# Mutating a nanobody against a DUF2087 protein

The target was a DUF2087 domain-containing protein from Eubacteriales, possibly a single domain of the full protein.

Target sequence: MKSLNNFLDPEGRLVKFPSKRPLQMEALTYLAKKFSPDREYTEREVNELLLEWHTFKDPATLRRELYDRRFLDRDPYGRSYRLKEDFRRSLGGDGQEL

Starting nanobody, numbered sequentially along the chain: QVQLVESGGGVVQAGGSLRLSCAASGSVSKINRMAWYRQAPGNVRRLVAAIIKVNGQMNYEDSVRGRFTISRDNAENTVSLQMNSLKPEDTAIYYCNVRRIVRGYNDYENSWGQGTQVTVSS

This is the structural model for those sequences.
């Protein structure tokens, strides 16, 4: 948490994508938490949400990372995204999120 | 090409309430975020509250959380800020801000209102 804070501006936006894997995973976790659970998003809506939470204007790369690192799932036709079920359940836990 | 018209500012005693309103017109179809910022004398302009169109997420500055409420009407071209339990520290010029998505959803442009003064007397 504290090390990720060096990558956030005062409005909580990611100012660059970290170069080291542990911080990359922290950044992606942070961004994934901005998505509403139990909702589907079009690719455009994913980009719009990511543009709110980062400053370097590259939502396509962040969307791809969220998908590749299994924070987002995508339908077989690529028309909608949603939080992966495993991640979604980890957000709803009350102390059993290990 | 988004025009913003702010209203609702004024002078109020501490503990009082005001409601700011901002109407957007023009190229409004790709507005993805509406927000209020404020600037007190000698300070930088800072975010007060924002609402994101895509999922309705609302973000507040810590000092106003629980006292201020941002809302967007059903037409989604007007954003309001209900300000309750006002303190002298809330005295500032309040600015409406919208972000409009451009360049195939890879970028955005900001538009700003002219600002409306809120003065909270003790």
């Amino acid at each position: 948490m504290k090390s990720l804070n060096n990558f956030l501006d005062p409005e909580g936006r990611l100012v660059k994508f970290p170069s080291k894997r542990p911080l990359q995973m922290e950044a992606l976790t942070y961004l994934a938490k901005k998505f509403s659970p139990d909702r589907e998003y079009t690719e455009r809506e994913v980009n719009e949400l990511l543009l709110e939470w980062h400053t370097f204007k590259d939502p396509a790369t962040l969307r791809r990372e969220l998908y590749d690192r299994r924070f987002l799932d995508r339908d077989p036709y690529g028309r909608s995204y949603r939080l992966k079920e495993d991640f979604r359940r980890s957000l709803g836990g009350d102390g059993q999120e290990l | 090409q988004v025009q913003l018209v702010e209203s609702g500012g004024g002078v109020v005693q501490a503990g009082g309430s005001l409601r700011l309103s901002c109407a957007a017109s023009g190229s409004v179809s790709k507005i993805n975020r509406m927000a209020w910022y404020r600037q007190a004398p000698g300070n930088v302009r800072r975010l007060v509250a924002a609402i994101i169109k895509v999922n309705g997420q609302m973000n507040y500055e810590d000092s106003v959380r629980g006292r201020f409420t941002i809302s967007r009407d059903n037409a989604e071209n007007t954003v309001s800020l209900q300000m309750n339990s006002l303190k002298p520290e809330d005295t500032a010029i309040y600015y409406c801000n919208v972000r409009r998505i451009v360049r195939g959803y890879n970028d955005y442009e900001n538009s700003w209102g002219q600002g409306t003064q809120v003065t909270v007397s003790s």

All structures and binding outcomes described here were predicted by computation, and none was measured.

1. Mutant: D107E; predicted classification: affinity-enhancing. Binder D107, in CDR3, lay against target loop residue K57 and formed a salt bridge with it. Glutamate kept both interactions. It carries the same charge on a side chain one methylene longer, so it may have reached the lysine more comfortably, although the contacts themselves showed no difference. This mutant became the current lead.

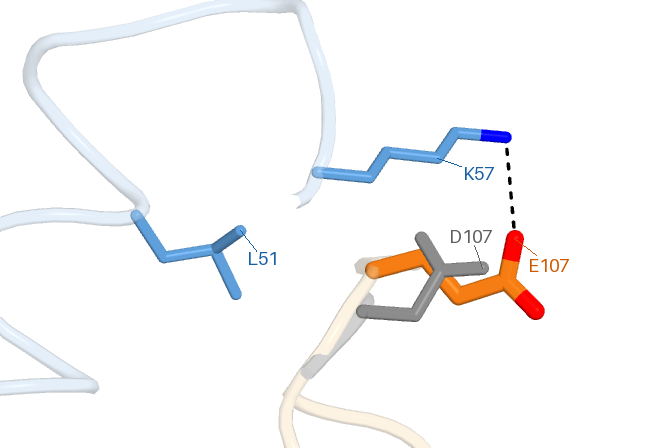
D107E beside target L51 and K57, with the old side chain in gray, the new one in orange and target residues in blue. These views use one predicted model apiece and draw its polar contacts as dashes; only those that persist from model to model count as bonds in the text.

2. The predicted effect of G56N on affinity was beneficial. Neither glycine nor asparagine at this CDR2 position held a steady contact with the target. The gains over the lead appeared elsewhere: binder Q57 hydrogen-bonded to the backbone of target K34, and binder I101 rested against target E48. Glycine leaves a backbone unusually flexible, so replacing it may have steadied the loop and helped indirectly. G56N joined D107E in the current lead.

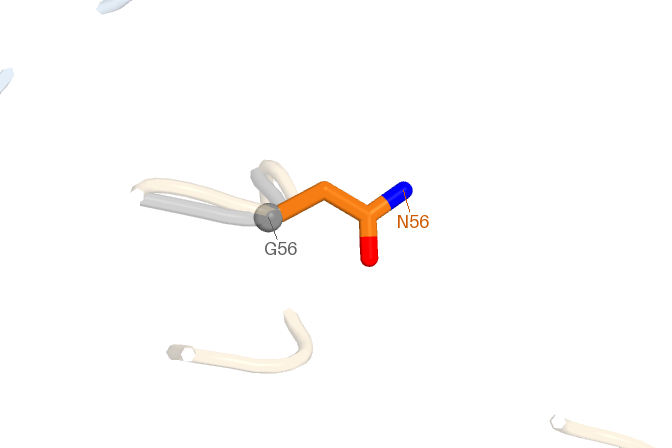
G56N in close-up, with no target residue near enough to be drawn.

3. With I52V, the predicted affinity of the binder for the target fell sharply. Binder I52, in CDR2, nestled against L49, E52 and W53 on a target helix. Valine, one carbon smaller, reached only E52, and binder N32 also lost its hydrogen bond to that glutamate. Hydrophobic packing depends on close fit, and even this conservative change apparently left the side chain too short for the leucine and tryptophan. The lead kept I52.

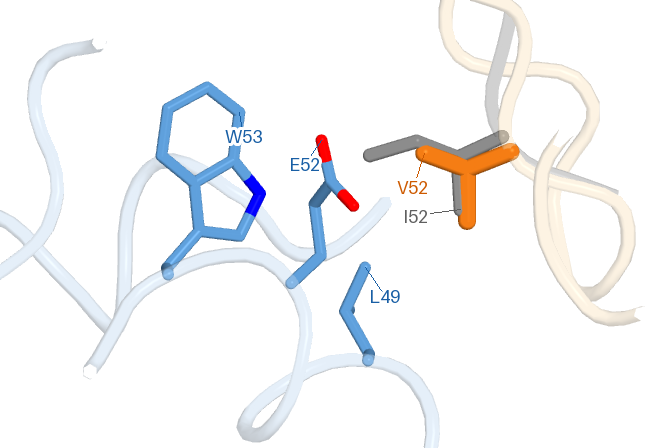
I52V with target L49, E52 and W53.

4. Carrying R33F, the binder was expected to attach far less firmly. Binder R33, in CDR1, formed a salt bridge with target loop residue E11 and lay along target E52. The phenylalanine mutant could not be placed reliably on the target, so its contacts were unknown. A rigid, uncharged ring beside these glutamates would offer them no countercharge, which probably explained the loss. The mutation was discarded.

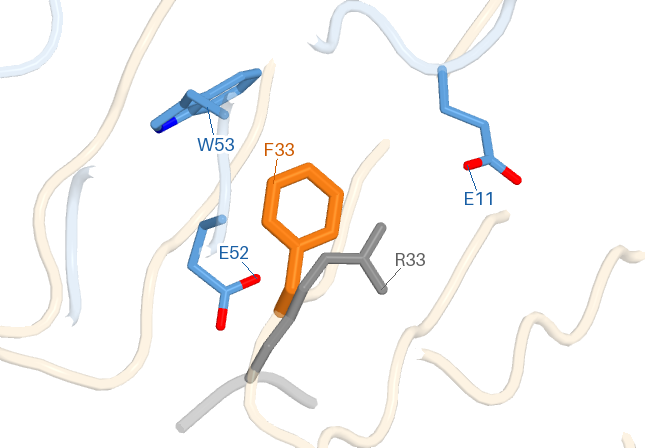
R33F with target E11, E52 and W53.

5. After N32S, the binder showed roughly the same predicted affinity as the current lead. Binder N32, in CDR1, hydrogen-bonded to the backbone of target E48 and to target E52, against which it also rested. Serine retained only the hydrogen bond to E52. A small polar residue that preserved this bond thus seemed sufficient, and the bond to the E48 backbone looked dispensable. With no gain to carry forward, the lead kept N32.

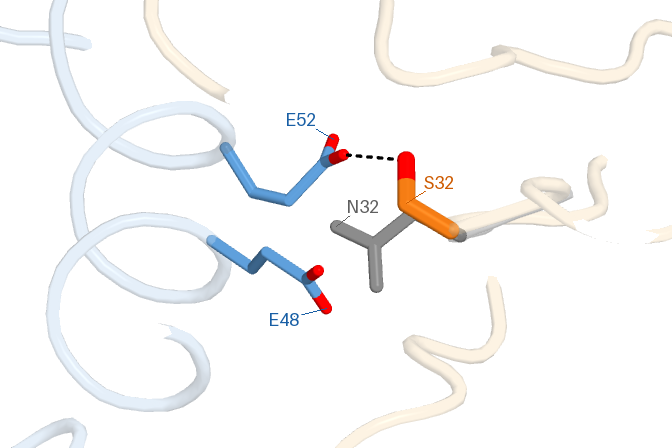
N32S with target E48 and E52.

6. The binder with R103L was a comparable hit to the current lead in the prediction. Binder position 103 lies in CDR3, but neither arginine nor leucine engaged the target consistently. Exchanging a charged side chain for a hydrophobic one probably mattered little because it had no partner, a reminder that a CDR residue need not be an interface residue. The lead was unchanged.

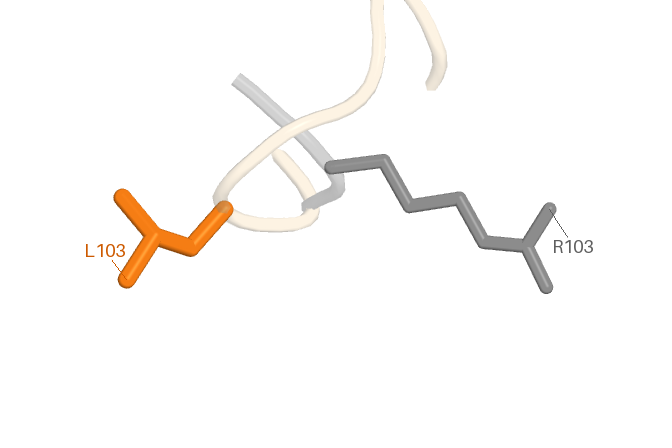
R103L in close-up, with no target residue within drawing range.

7. Mutant: Y105P; predicted classification: strongly affinity-reducing. Binder Y105, in CDR3, hydrogen-bonded to target R44 and lay against R44 and E48 on the helix. Proline lost these contacts and only grazed target L51. Binder N106 gained a hydrogen bond to the backbone of target K57, but binder N32 lost its bond to the E48 backbone, R99 its salt bridge to E11, and I101 its packing with L51. Proline both removes the aromatic ring and restricts the backbone, and the spread of the losses suggested that it had distorted the loop. Y105 was retained.

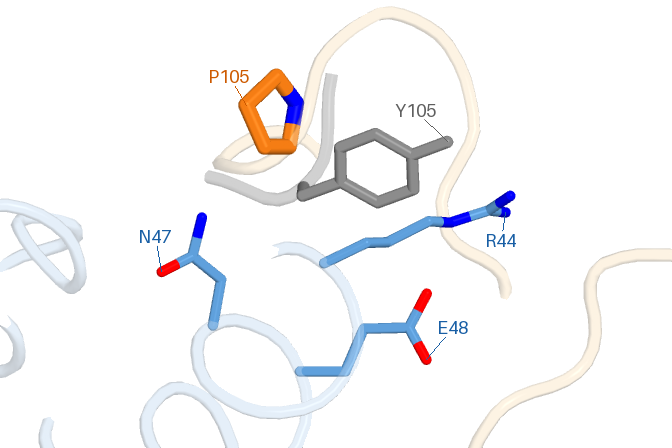
Y105P with target R44, N47 and E48.

8. The computed effect of V54N on affinity was severely detrimental. Binder V54, in CDR2, fitted against target Y41, E45 and E48, while its backbone hydrogen-bonded to target R39. No dependable binding arrangement emerged for the mutant. Asparagine could in principle make the same backbone bond, so the likelier problem was its side chain: a polar amide is a poor substitute for a compact hydrophobic group against a tyrosine ring and the carbon stems of glutamates. The lead kept V54.

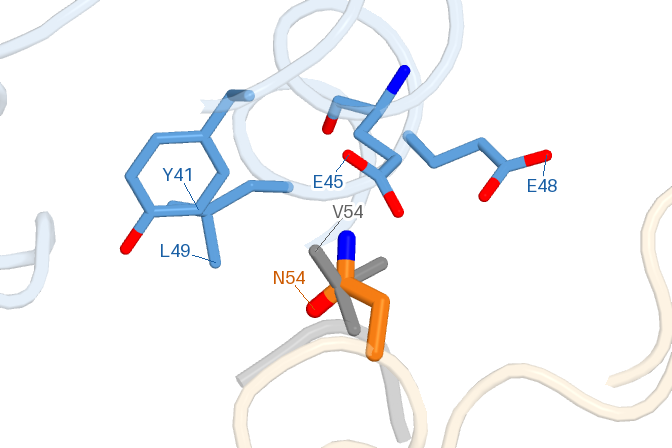
V54N laid onto the earlier design's pose, with target Y41, E45, E48 and L49.

9. With Y108K, the modelled affinity fell. Binder Y108, in CDR3, hydrogen-bonded to target R13 and leaned on target L51. Lysine still touched L51 and added a hydrogen bond to its backbone, but it brought a positive charge close to R13. Next door, binder E107 lost both its packing and its salt bridge with target K57, while binder N106 gained a backbone hydrogen bond to K57. Charge repulsion and the lost salt bridge plausibly outweighed the new bonds. Y108K was not adopted.

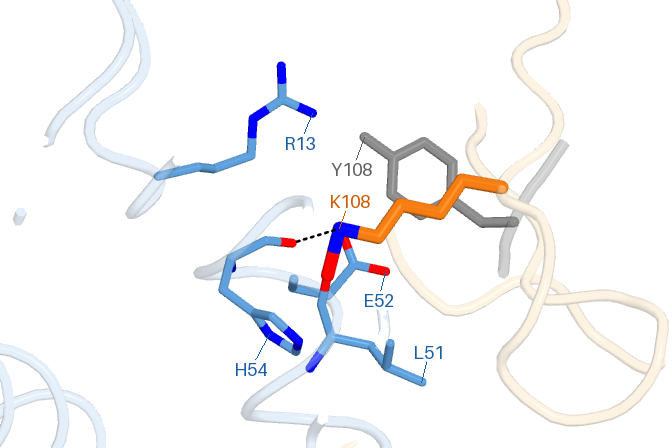
Y108K with target R13, L51, E52 and H54.

10. Carrying R99Y, the binder was predicted to hold the target much less firmly. Binder R99, in CDR3, formed salt bridges with target E11 and E52, despite sitting near the positive charge of target R13. With tyrosine, the prediction did not settle on a credible complex. Removing the charge should have relieved any repulsion from R13, so attraction to the glutamates appeared to matter much more, though a poor fit of the ring could also have contributed. R99 stayed in the lead.

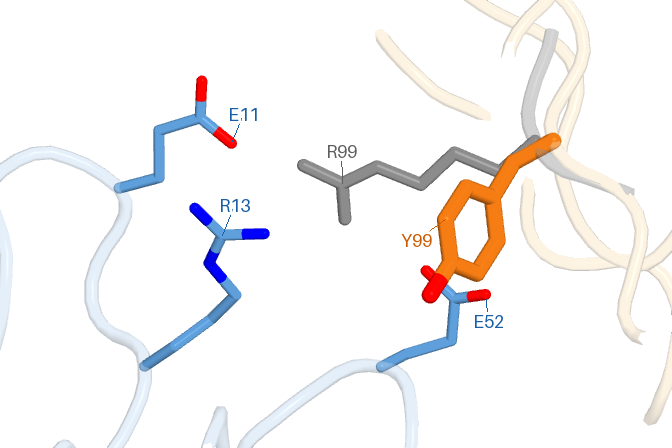
R99Y with target E11, R13 and E52.

11. After N106H, the binder showed a loss in predicted affinity relative to the current lead. Binder N106, in CDR3, only brushed target L51, K57 and P59. Histidine made fuller contact with P59, but in CDR2, binder V54 lost contact with target E48 and binder Q57 lost its hydrogen bond to the K34 backbone. Accommodating the ring may have nudged the whole binder, trading a local gain for losses in another loop. The mutation was dropped.

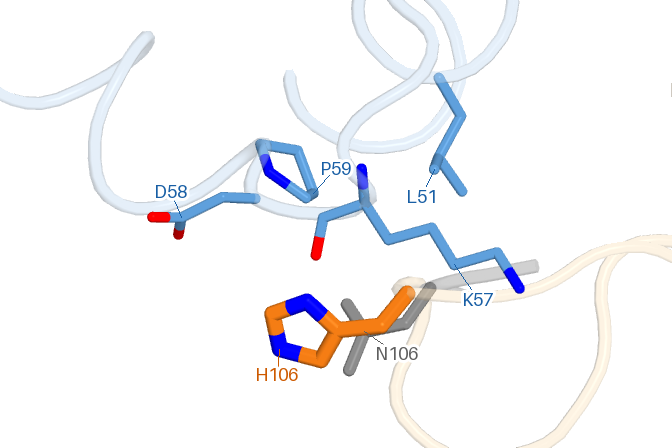
N106H with target L51, K57, D58 and P59.

12. The binder with I101M was predicted to be a weaker hit than the current lead. Binder I101, in CDR3, sat against E48 and L51 on the target helix. Methionine made only glancing contact with them, and binder N32 lost its hydrogen bond to the E48 backbone. Both side chains are hydrophobic, but isoleucine holds its bulk near the backbone, which seemed to suit this surface better than a long, flexible chain. The lead kept I101.

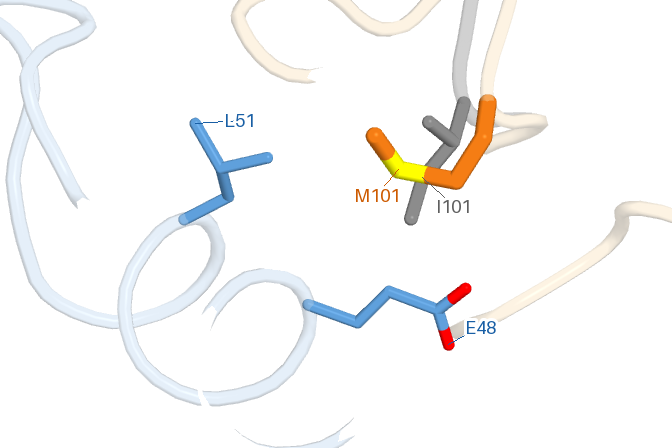
I101M with target E48 and L51.

13. Mutant: I52T; predicted classification: strongly affinity-reducing. Where binder I52 had covered target L49, E52 and W53, threonine left the complex too uncertain for contacts to be assigned. Threonine is about the size of valine and replaces one of its methyl groups with a hydroxyl. Together with I52V, this suggested that branching alone was insufficient and that the site needed the full nonpolar reach of isoleucine. I52 was again retained.

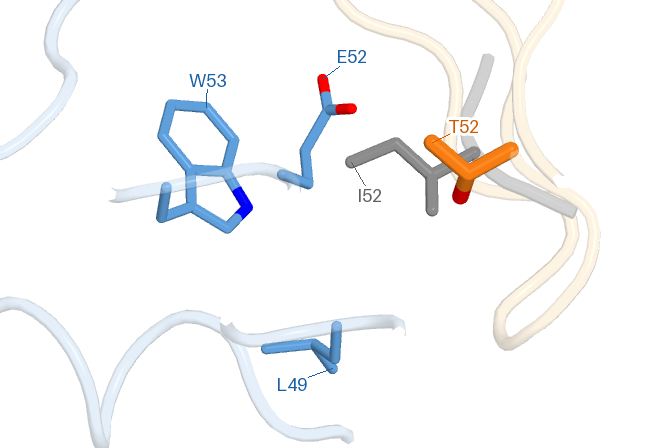
I52T with target L49, E52 and W53.

14. The predicted effect of Y108T on affinity was beneficial. Threonine gave up the hydrogen bond from binder Y108 to target R13 but kept the contact with target L51, and binder N32 gained packing against target E48. Since both threonine and lysine lost that hydrogen bond, its absence was unlikely to explain the Y108K result. A small, neutral side chain may have let the binder settle against the helix without placing a positive charge beside R13. Y108T joined D107E and G56N in the current lead.

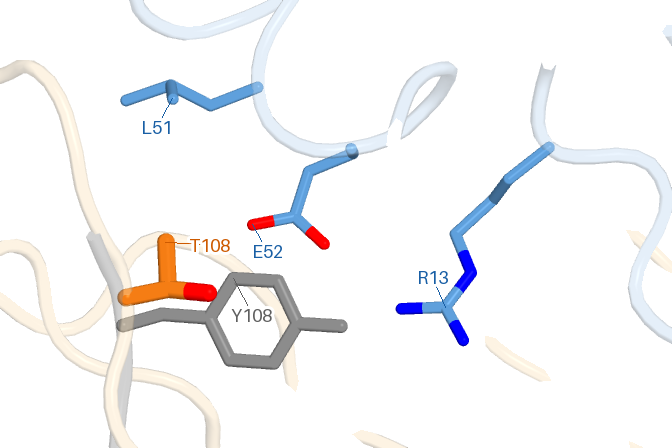
Y108T with target R13, L51 and E52.

15. With N55V, the computed affinity dropped steeply. Binder N55, in CDR2, hydrogen-bonded to the backbone of target K34 and to target Y41, and also rested against that tyrosine. The valine mutant yielded no trustworthy placement. Its side chain can neither donate nor accept a hydrogen bond, so it probably removed a polar anchor for the loop. The lead kept N55.

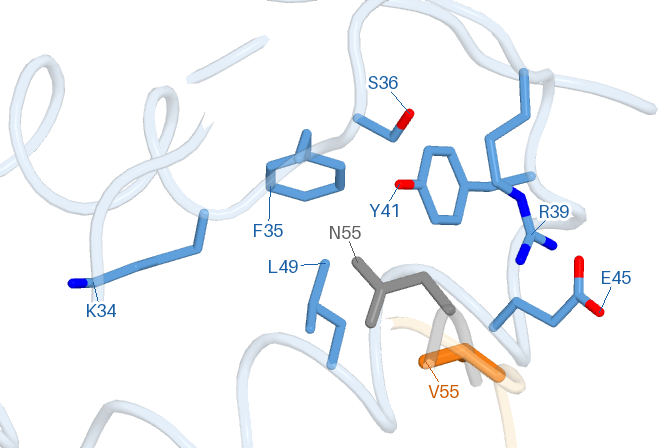
N55V with target K34, F35, S36, R39, Y41, E45 and L49.

16. Carrying N55L, the binder was expected to attach far more weakly. Leucine lay against target Y41, E45 and L49, but lost the hydrogen bonds to K34 and Y41, and the binder shifted on the target. Binder R99 picked up contact with target L51, and binder Y105 with target N47 and P59, while binder N32 lost its hydrogen bonds to E48 and E52 and its packing with E52. As with valine, the missing amide was the likely cause, and extra hydrophobic contact did not compensate. N55L was discarded.

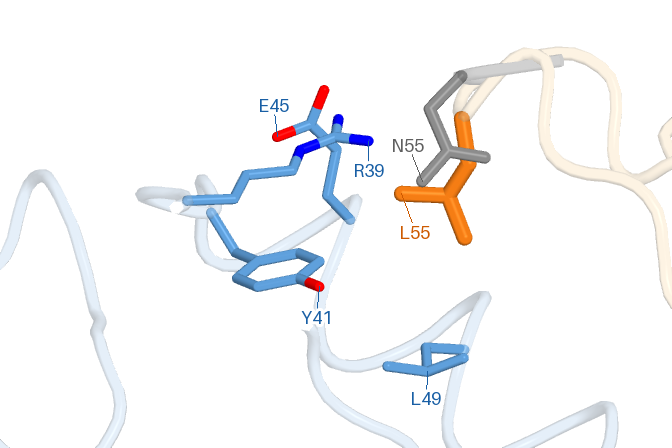
N55L with target R39, Y41, E45 and L49, the old binder laid onto the new pose.

17. After N32K, the binder showed a large loss in predicted affinity relative to the current lead. Lysine kept contact with target E48 and formed a salt bridge with it, but gave up the bond from binder N32 to the E48 backbone and all contact with target E52. Binder V54 also lost target Y41 and E48, touching L49 instead. Serine had lost the same backbone bond without evident cost, so the lost E52 hydrogen bond and the disturbance of CDR2 by a long side chain were likelier causes. The lead kept N32.

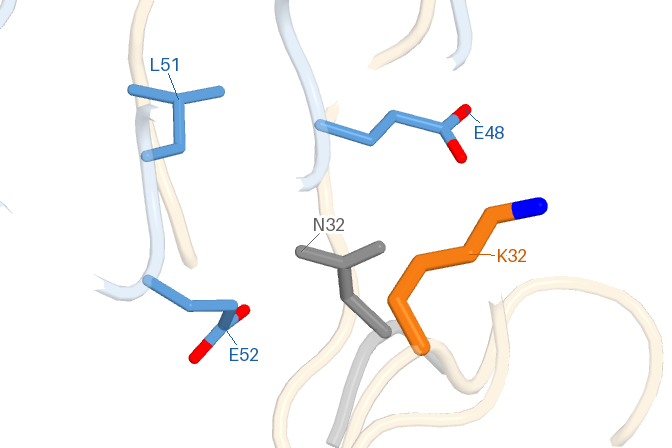
N32K with target E48, L51 and E52.

The best design overall was the lead from mutant 14, carrying G56N, D107E and Y108T. Its predicted binding was far better than that of the starting nanobody, and its interface was modelled with confidence.

Final sequence: QVQLVESGGGVVQAGGSLRLSCAASGSVSKINRMAWYRQAPGNVRRLVAAIIKVNNQMNYEDSVRGRFTISRDNAENTVSLQMNSLKPEDTAIYYCNVRRIVRGYNETENSWGQGTQVTVSS

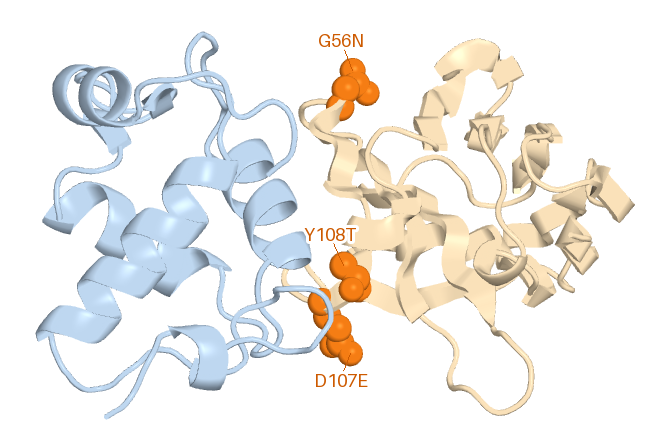
The whole final complex, with the target in pale blue, the binder in pale orange and side chains that differ from the start as orange spheres.

The predictions favored a binder that met the target's acidic residues with well-placed positive charge and its helix with closely fitted hydrophobic groups. Binder R33 and R99 paired with target E11 and E52. Binder I52 covered target L49 and W53, V54 fitted against Y41, E45 and E48, I101 against E48 and L51, and Y105 against R44. Binder Y37 and L47 also met target E11, and binder N59 met W53, but these positions were never varied.

Hydrogen bonding was favored from an asparagine at binder position 55 to target K34 and Y41, and from a small polar residue, asparagine or serine, at position 32 to target E52. The predicted gains came around this core: glutamate at binder position 107 facing target K57, a small neutral threonine at 108 against target L51, and asparagine in place of glycine at 56. Position 103 tolerated leucine.

The predictions disfavored aromatic replacements for binder R33 or R99, smaller residues at 52, a polar amide at 54, hydrophobic residues at 55, methionine at 101, proline at 105, histidine at 106, and lysine at 32 or 108. On this target, a new local contact was not enough when it cost the binder established contacts elsewhere.